The starting design is a nanobody that lies against a largely helical face of bacterial holo-[acyl-carrier-protein] synthase. Residues are numbered sequentially along each chain, not by an antibody convention.

Target sequence: MIYGIGIDLVRISRIDAAIDRHGDRFAQRILSDHELTQYAANRRRAQFVAKHFAAKEALLKALGTGLRMGIQWRHMEVRNNTLGKPYLVCGGRVQELFDEHSITASFLSLSDEDEYAAAFVTLVCGRS

Starting nanobody: QVQLQESGGGLVQAGSSLRLACAATGSIVSIAAFGWYRQAPGKQRGMVAIITNPKYIIYADSVKGRFTISRDNAKNTVYLQMNSLKPEDTATYYCHALSEDRDGPSDPEYYYWGQGTQVTVSS

The binder's CDR2 residues Ile50, Thr52, Tyr56 and Ile58 cover the target's Asp24, Leu36, Tyr39, Ala40 and Ala41. Its framework Tyr37 and CDR3 His96 hydrogen-bond to target Thr37, while framework Arg45 and Asp61 form salt bridges with target Asp33 and Arg25. All structures and outcomes here come from computation, not from experiment. The starting design serves as the first running best.

Next to the running best, the I50L/I58H variant is predicted to bind far worse. Originally, binder Ile50 rests on target Leu36, and Ile58 on target Asp24, Tyr39 and Ala40. The variant cannot be placed reliably. A reshaped side chain and a polar ring may fit this partly nonpolar surface poorly, but their effects cannot be separated.

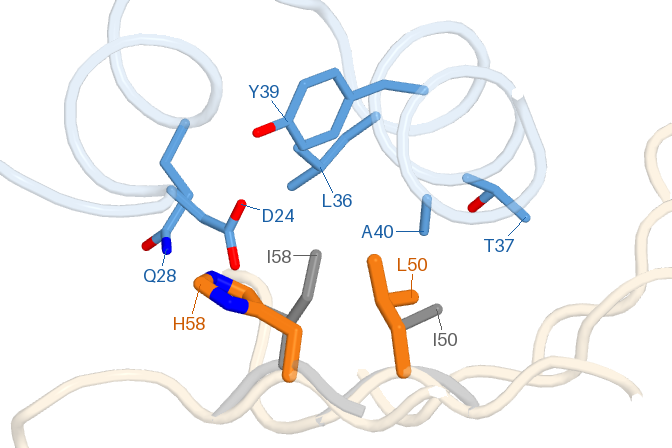
I50L/I58H is laid onto the earlier pose near target Asp24, Leu36, Tyr39 and Ala40, with old side chains gray, new ones orange and target residues blue. Throughout, dashed lines are the polar contacts of just the one model drawn; the description keeps to bonds found in a majority of the models.

If A33V/I57P/P108Q is tested, it should come out far behind the running best. Binder Ala33, in CDR1, only grazes target Thr37, and neither Ile57 in CDR2 nor Pro108 in CDR3 makes a stable contact. No dependable pose emerges, which these sparse contacts do not explain.

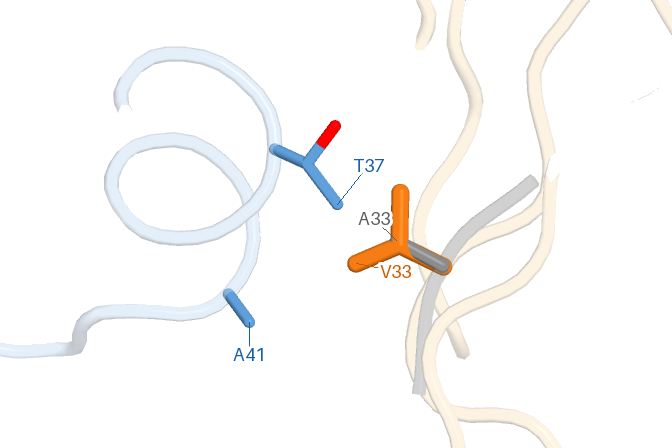
A33V is shown beside target Thr37 and Ala41.

For E109Y, the predicted affinity rises. In CDR3, glutamate only brushes target Gln38, whereas tyrosine lies against it, presumably because a ring offers a broader surface. An unfavorable approach between binder Lys64 and target Arg25 also disappears. This variant becomes the running best.

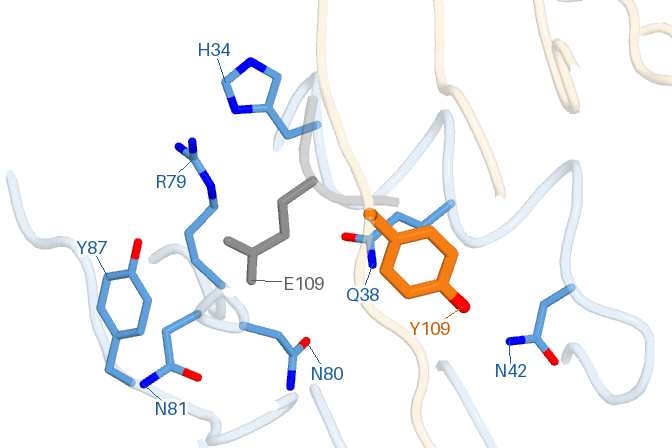
E109Y is shown with target Gln38 and neighbors including His34 and Asn42.

The I50L/Y56H/Y59L/Y109Q variant is expected to bind far worse than the running best. It alters the binder residues touching target Leu36 (Ile50), Asp24 and Arg45 (Tyr56), and Gln38 (Tyr109), along with Tyr59 near target Gln28. No reliable pose results. Removing three tyrosines may sacrifice too much surface, though no single replacement can be blamed.

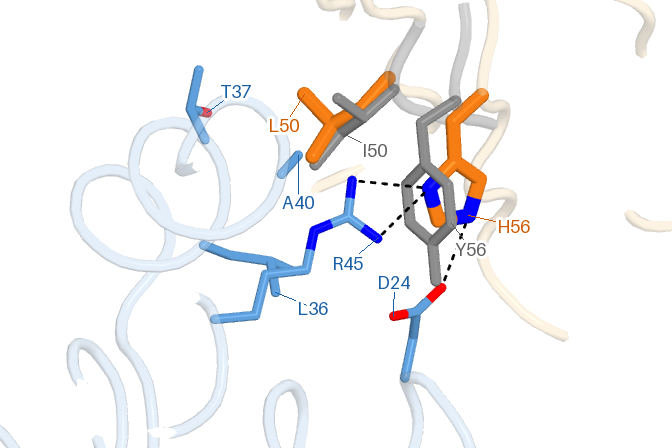
I50L and Y56H are shown near target Asp24, Leu36 and Arg45.

A33S/I50V/Y56F should fall far behind the running best. In the binder, it adds a hydroxyl near target Thr37 and Ala41, shortens the side chain on target Leu36, and removes the hydroxyl that can bond to target Asp24. Its placement is uncertain. Every variant so far that alters Ile50 has fared badly, but always with other replacements present.

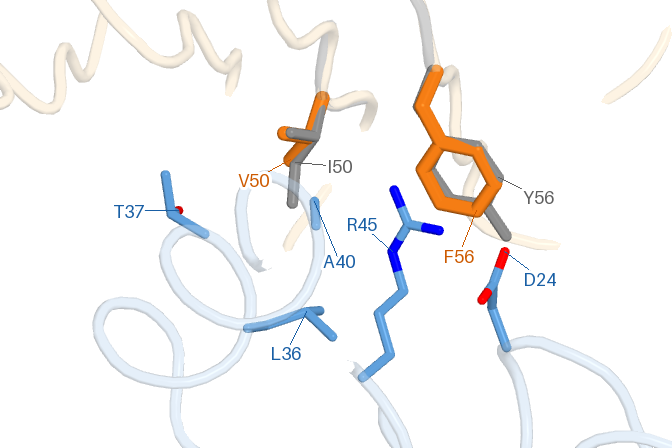
I50V and Y56F are laid onto the earlier pose near target Asp24, Leu36 and Arg45.

With T52N/P54R/P108Q, the computed affinity goes up. Binder Thr52 rests against target Ala40 and Ala41, whereas Asn52 hydrogen-bonds to the Ala40 backbone, and binder Ile50 now reaches Ala40 too. Arg54 finds no lasting partner, and Gln108 only skims the target around Thr82. The new hydrogen bond is a plausible but unisolated cause. All three replacements are carried forward.

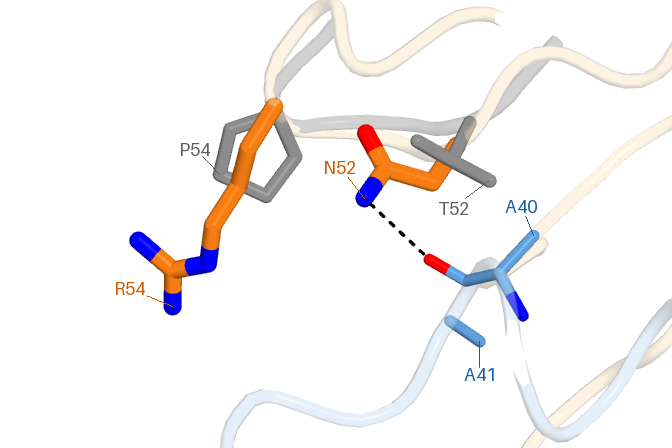
T52N and P54R are shown with target Ala40 and Ala41.

Compared with the running best, A33V/Y56F/I57P/Y109R is predicted to bind better. Binder Val33 fills out against target Thr37, Ala40 and Ala41, small residues that alanine hardly reaches. Phe56 gives up the tyrosine's contacts, while Pro57 and Arg109 only graze target Asp24 and Gln38. Binder Met47 gains a backbone hydrogen bond to target Asp33, and Ile58 reaches target Gln28, although the bonds from binder Tyr37 to Asp33 and Gln44 to target Arg74 vanish. All four replacements are kept. The running best now contains A33V, I57P and P108Q, which fare badly together in the starting design, so their effect appears to depend on context.

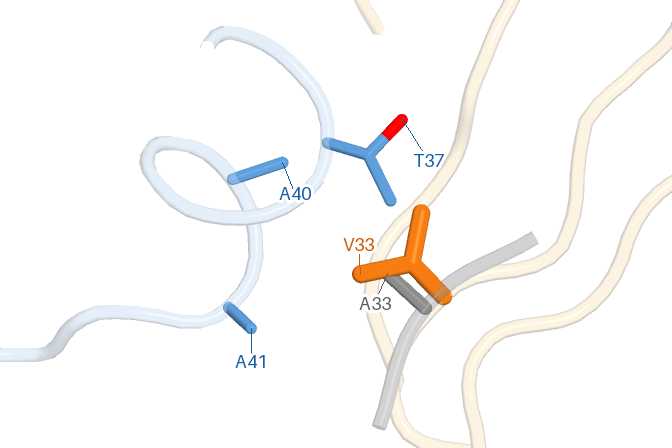
A33V is shown against target Thr37, Ala40 and Ala41.

L98Y/D107I should come out ahead of the running best. In CDR3, Leu98 touches only target Thr37, but Tyr98 spans Thr37, Gln38 and Ala41, covering about a turn of helix. Binder position 107 makes no stable contact before or after. The wider ring probably accounts for the gain, although it is not tested alone. Both replacements join the running best.

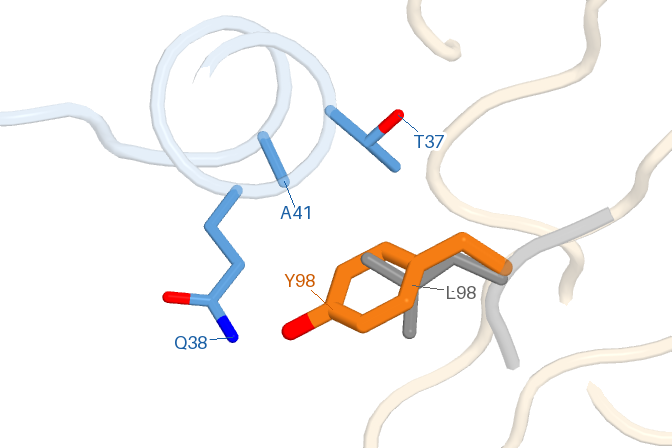
L98Y is shown against target Thr37, Gln38 and Ala41.

For R54K/Y59F, the predicted affinity stays about level. Lysine removes the close approach of binder Arg54 to the like-charged target Arg43. Binder position 59 bonds to target Gln28 through its backbone, so the bond survives the loss of the hydroxyl. The running best is retained.

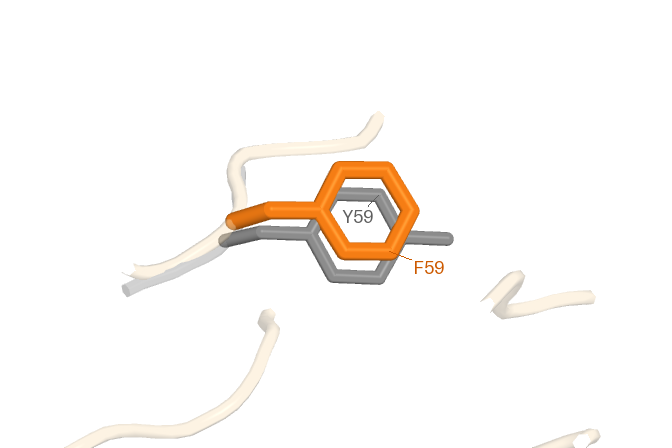
Y59F is shown with no target residue close enough to be drawn.

The E100Y variant is expected to bind about as well as the running best. CDR3 Glu100 just brushes target Ala41, and tyrosine makes no lasting contact. Binder Ile107 gains a backbone hydrogen bond with target Thr82 while Tyr98 loses target Gln38, changes that may cancel. The replacement is not adopted.

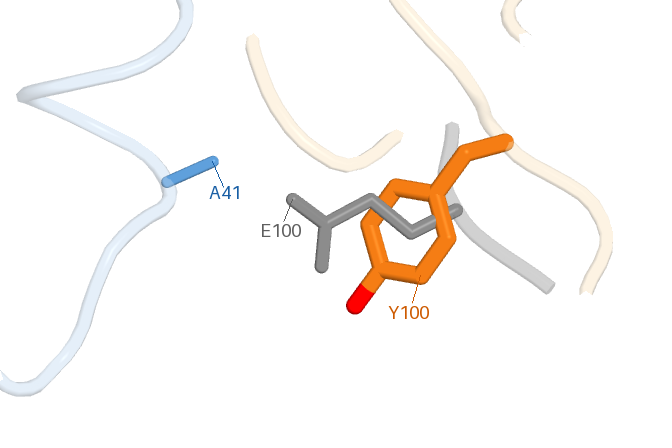
E100Y is shown near target Ala41.

If N52D/Y59Q is tested, it should trail the running best. Binder Asp52 trades the hydrogen bond to the target's Ala40 backbone for a salt bridge with target Arg45, while Gln59 keeps the backbone bond to target Gln28. Unlike asparagine, aspartate cannot normally donate a side-chain hydrogen bond, and the new ion pair may not compensate. Losing the ring at position 59 could also contribute.

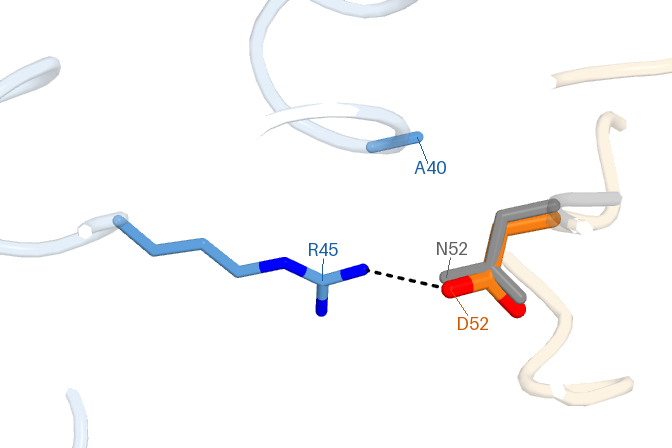
N52D is shown with target Ala40 and Arg45.

With N52V/Q108Y/R109L, the computed affinity drops sharply. The binder adopts a different pose, in which Val52 touches target Leu36, Thr37 and Ala40 but has no polar group to bond to the Ala40 backbone. Tyr108 loses the glutamine's faint contact with target Thr82, and Leu109 leaves target Gln38, where the arginine rests. Either the lost bond or the CDR3 changes could underlie the shift.

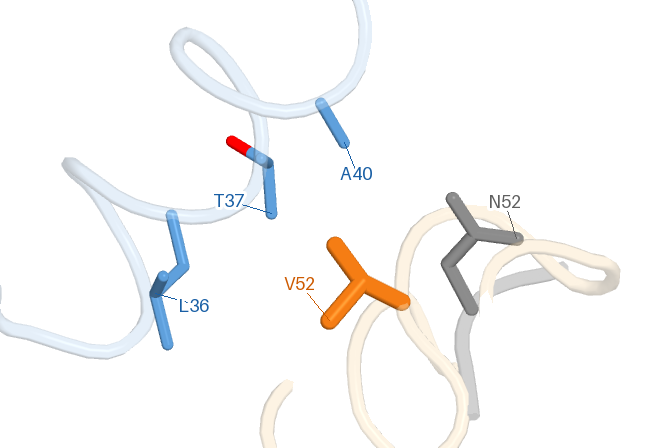
N52V is shown near target Leu36, Thr37 and Ala40, with the old binder laid onto the new pose.

Next to the running best, A32Q/H96D is predicted to bind worse. CDR1 position 32 grazes target Ala41 either way, while Asp96 loses the histidine's now faint contact with target Thr37. Binder Ile58 gains target Leu36, and Ser106 bonds to the backbone of target Thr82. These contacts do not explain the decline.

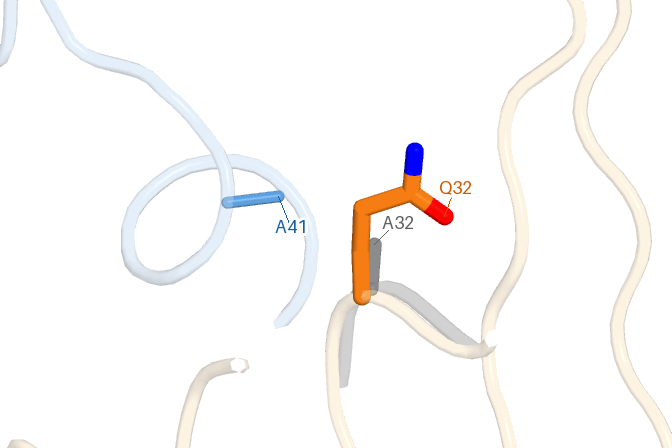
A32Q is shown beside target Ala41.

Y98R should finish far behind the running best. The binder's ring over target Thr37, Gln38 and Ala41 gives way to a flexible, charged side chain, and no credible pose remains. This uncharged patch seems to offer arginine little in return.

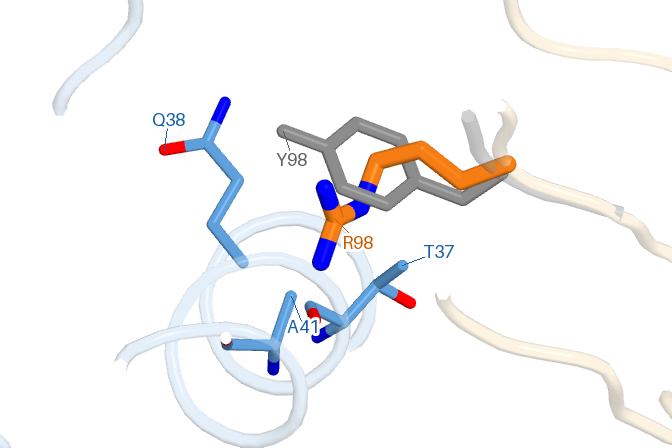
Y98R is laid onto the earlier pose near target Thr37, Gln38 and Ala41.

For Y98N, the predicted affinity falls steeply. Binder Asn98 keeps target Thr37 but loses Gln38 and Ala41, and binder Met47 no longer lies against target Asp33. Taken with the leucine and arginine results, this suggests that the site needs a broad, largely nonpolar surface.

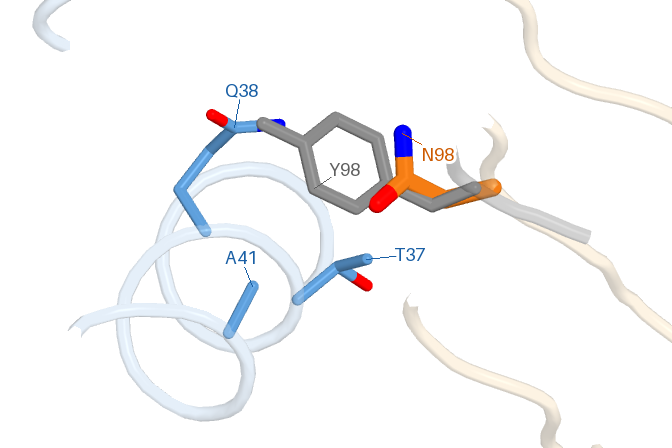
Y98N is shown with target Thr37, Gln38 and Ala41.

The V33N/I58S variant is expected to bind far worse than the running best. Binder Val33 covers target Thr37, Ala40 and Ala41, and Ile58 meets target Asp24, Gln28 and Tyr39. With both made polar, the binder has no well-defined placement, probably because it loses hydrophobic contact at one or both sites.

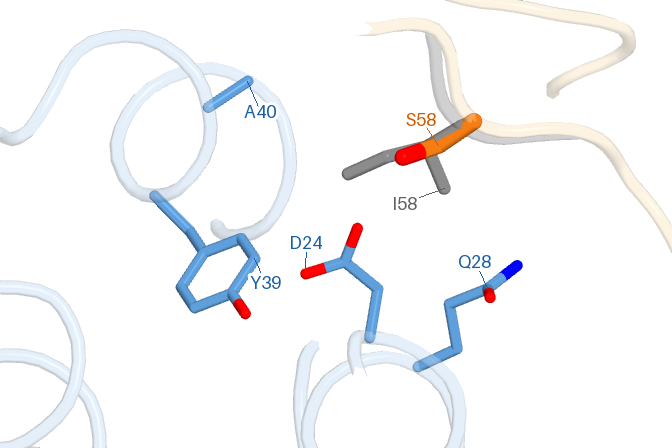
I58S is laid onto the earlier pose near target Asp24, Gln28, Tyr39 and Ala40.

The best design overall is the one completed by L98Y/D107I. It carries A33V/T52N/P54R/Y56F/I57P/L98Y/D107I/P108Q/E109R relative to the start, has a confidently modelled interface, and is predicted to bind far better.

Final nanobody: QVQLQESGGGLVQAGSSLRLACAATGSIVSIAVFGWYRQAPGKQRGMVAIINNRKFPIYADSVKGRFTISRDNAKNTVYLQMNSLKPEDTATYYCHAYSEDRDGPSIQRYYYWGQGTQVTVSS

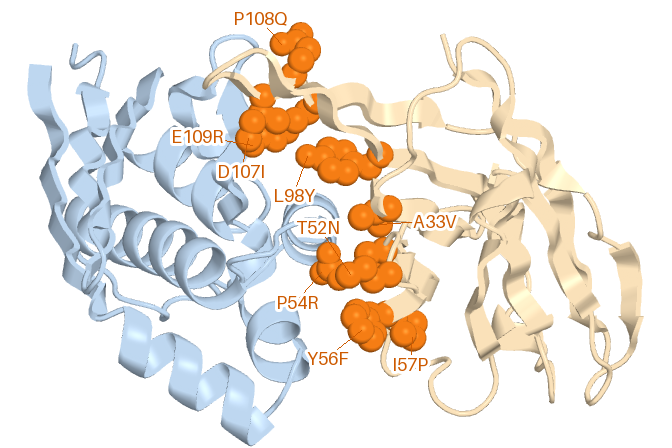
The final complex is shown with the target pale blue, the binder pale orange and the side chains that differ from the start as orange spheres.

The predictions favor a binder that closely covers the target's helical surface from Asp33 to Ala41. The clearest preference is tyrosine at binder position 98, across target Thr37, Gln38 and Ala41. Evidence from combined replacements supports a compact hydrophobic valine at 33, isoleucines at 50 and 58, and asparagine at 52 to bond with the target's Ala40 backbone. Binder Tyr37, Met47, Tyr59 and Tyr111 add hydrogen bonds to target Thr37, Asp33, Gln28 and Gln38, respectively, and Arg109 rests on Gln38. The predictions argue against arginine or a small polar side chain at 98 and, less directly, against polar residues at 33 and 58, reshaping Ile50, or trading the backbone bond at 52 for a salt bridge.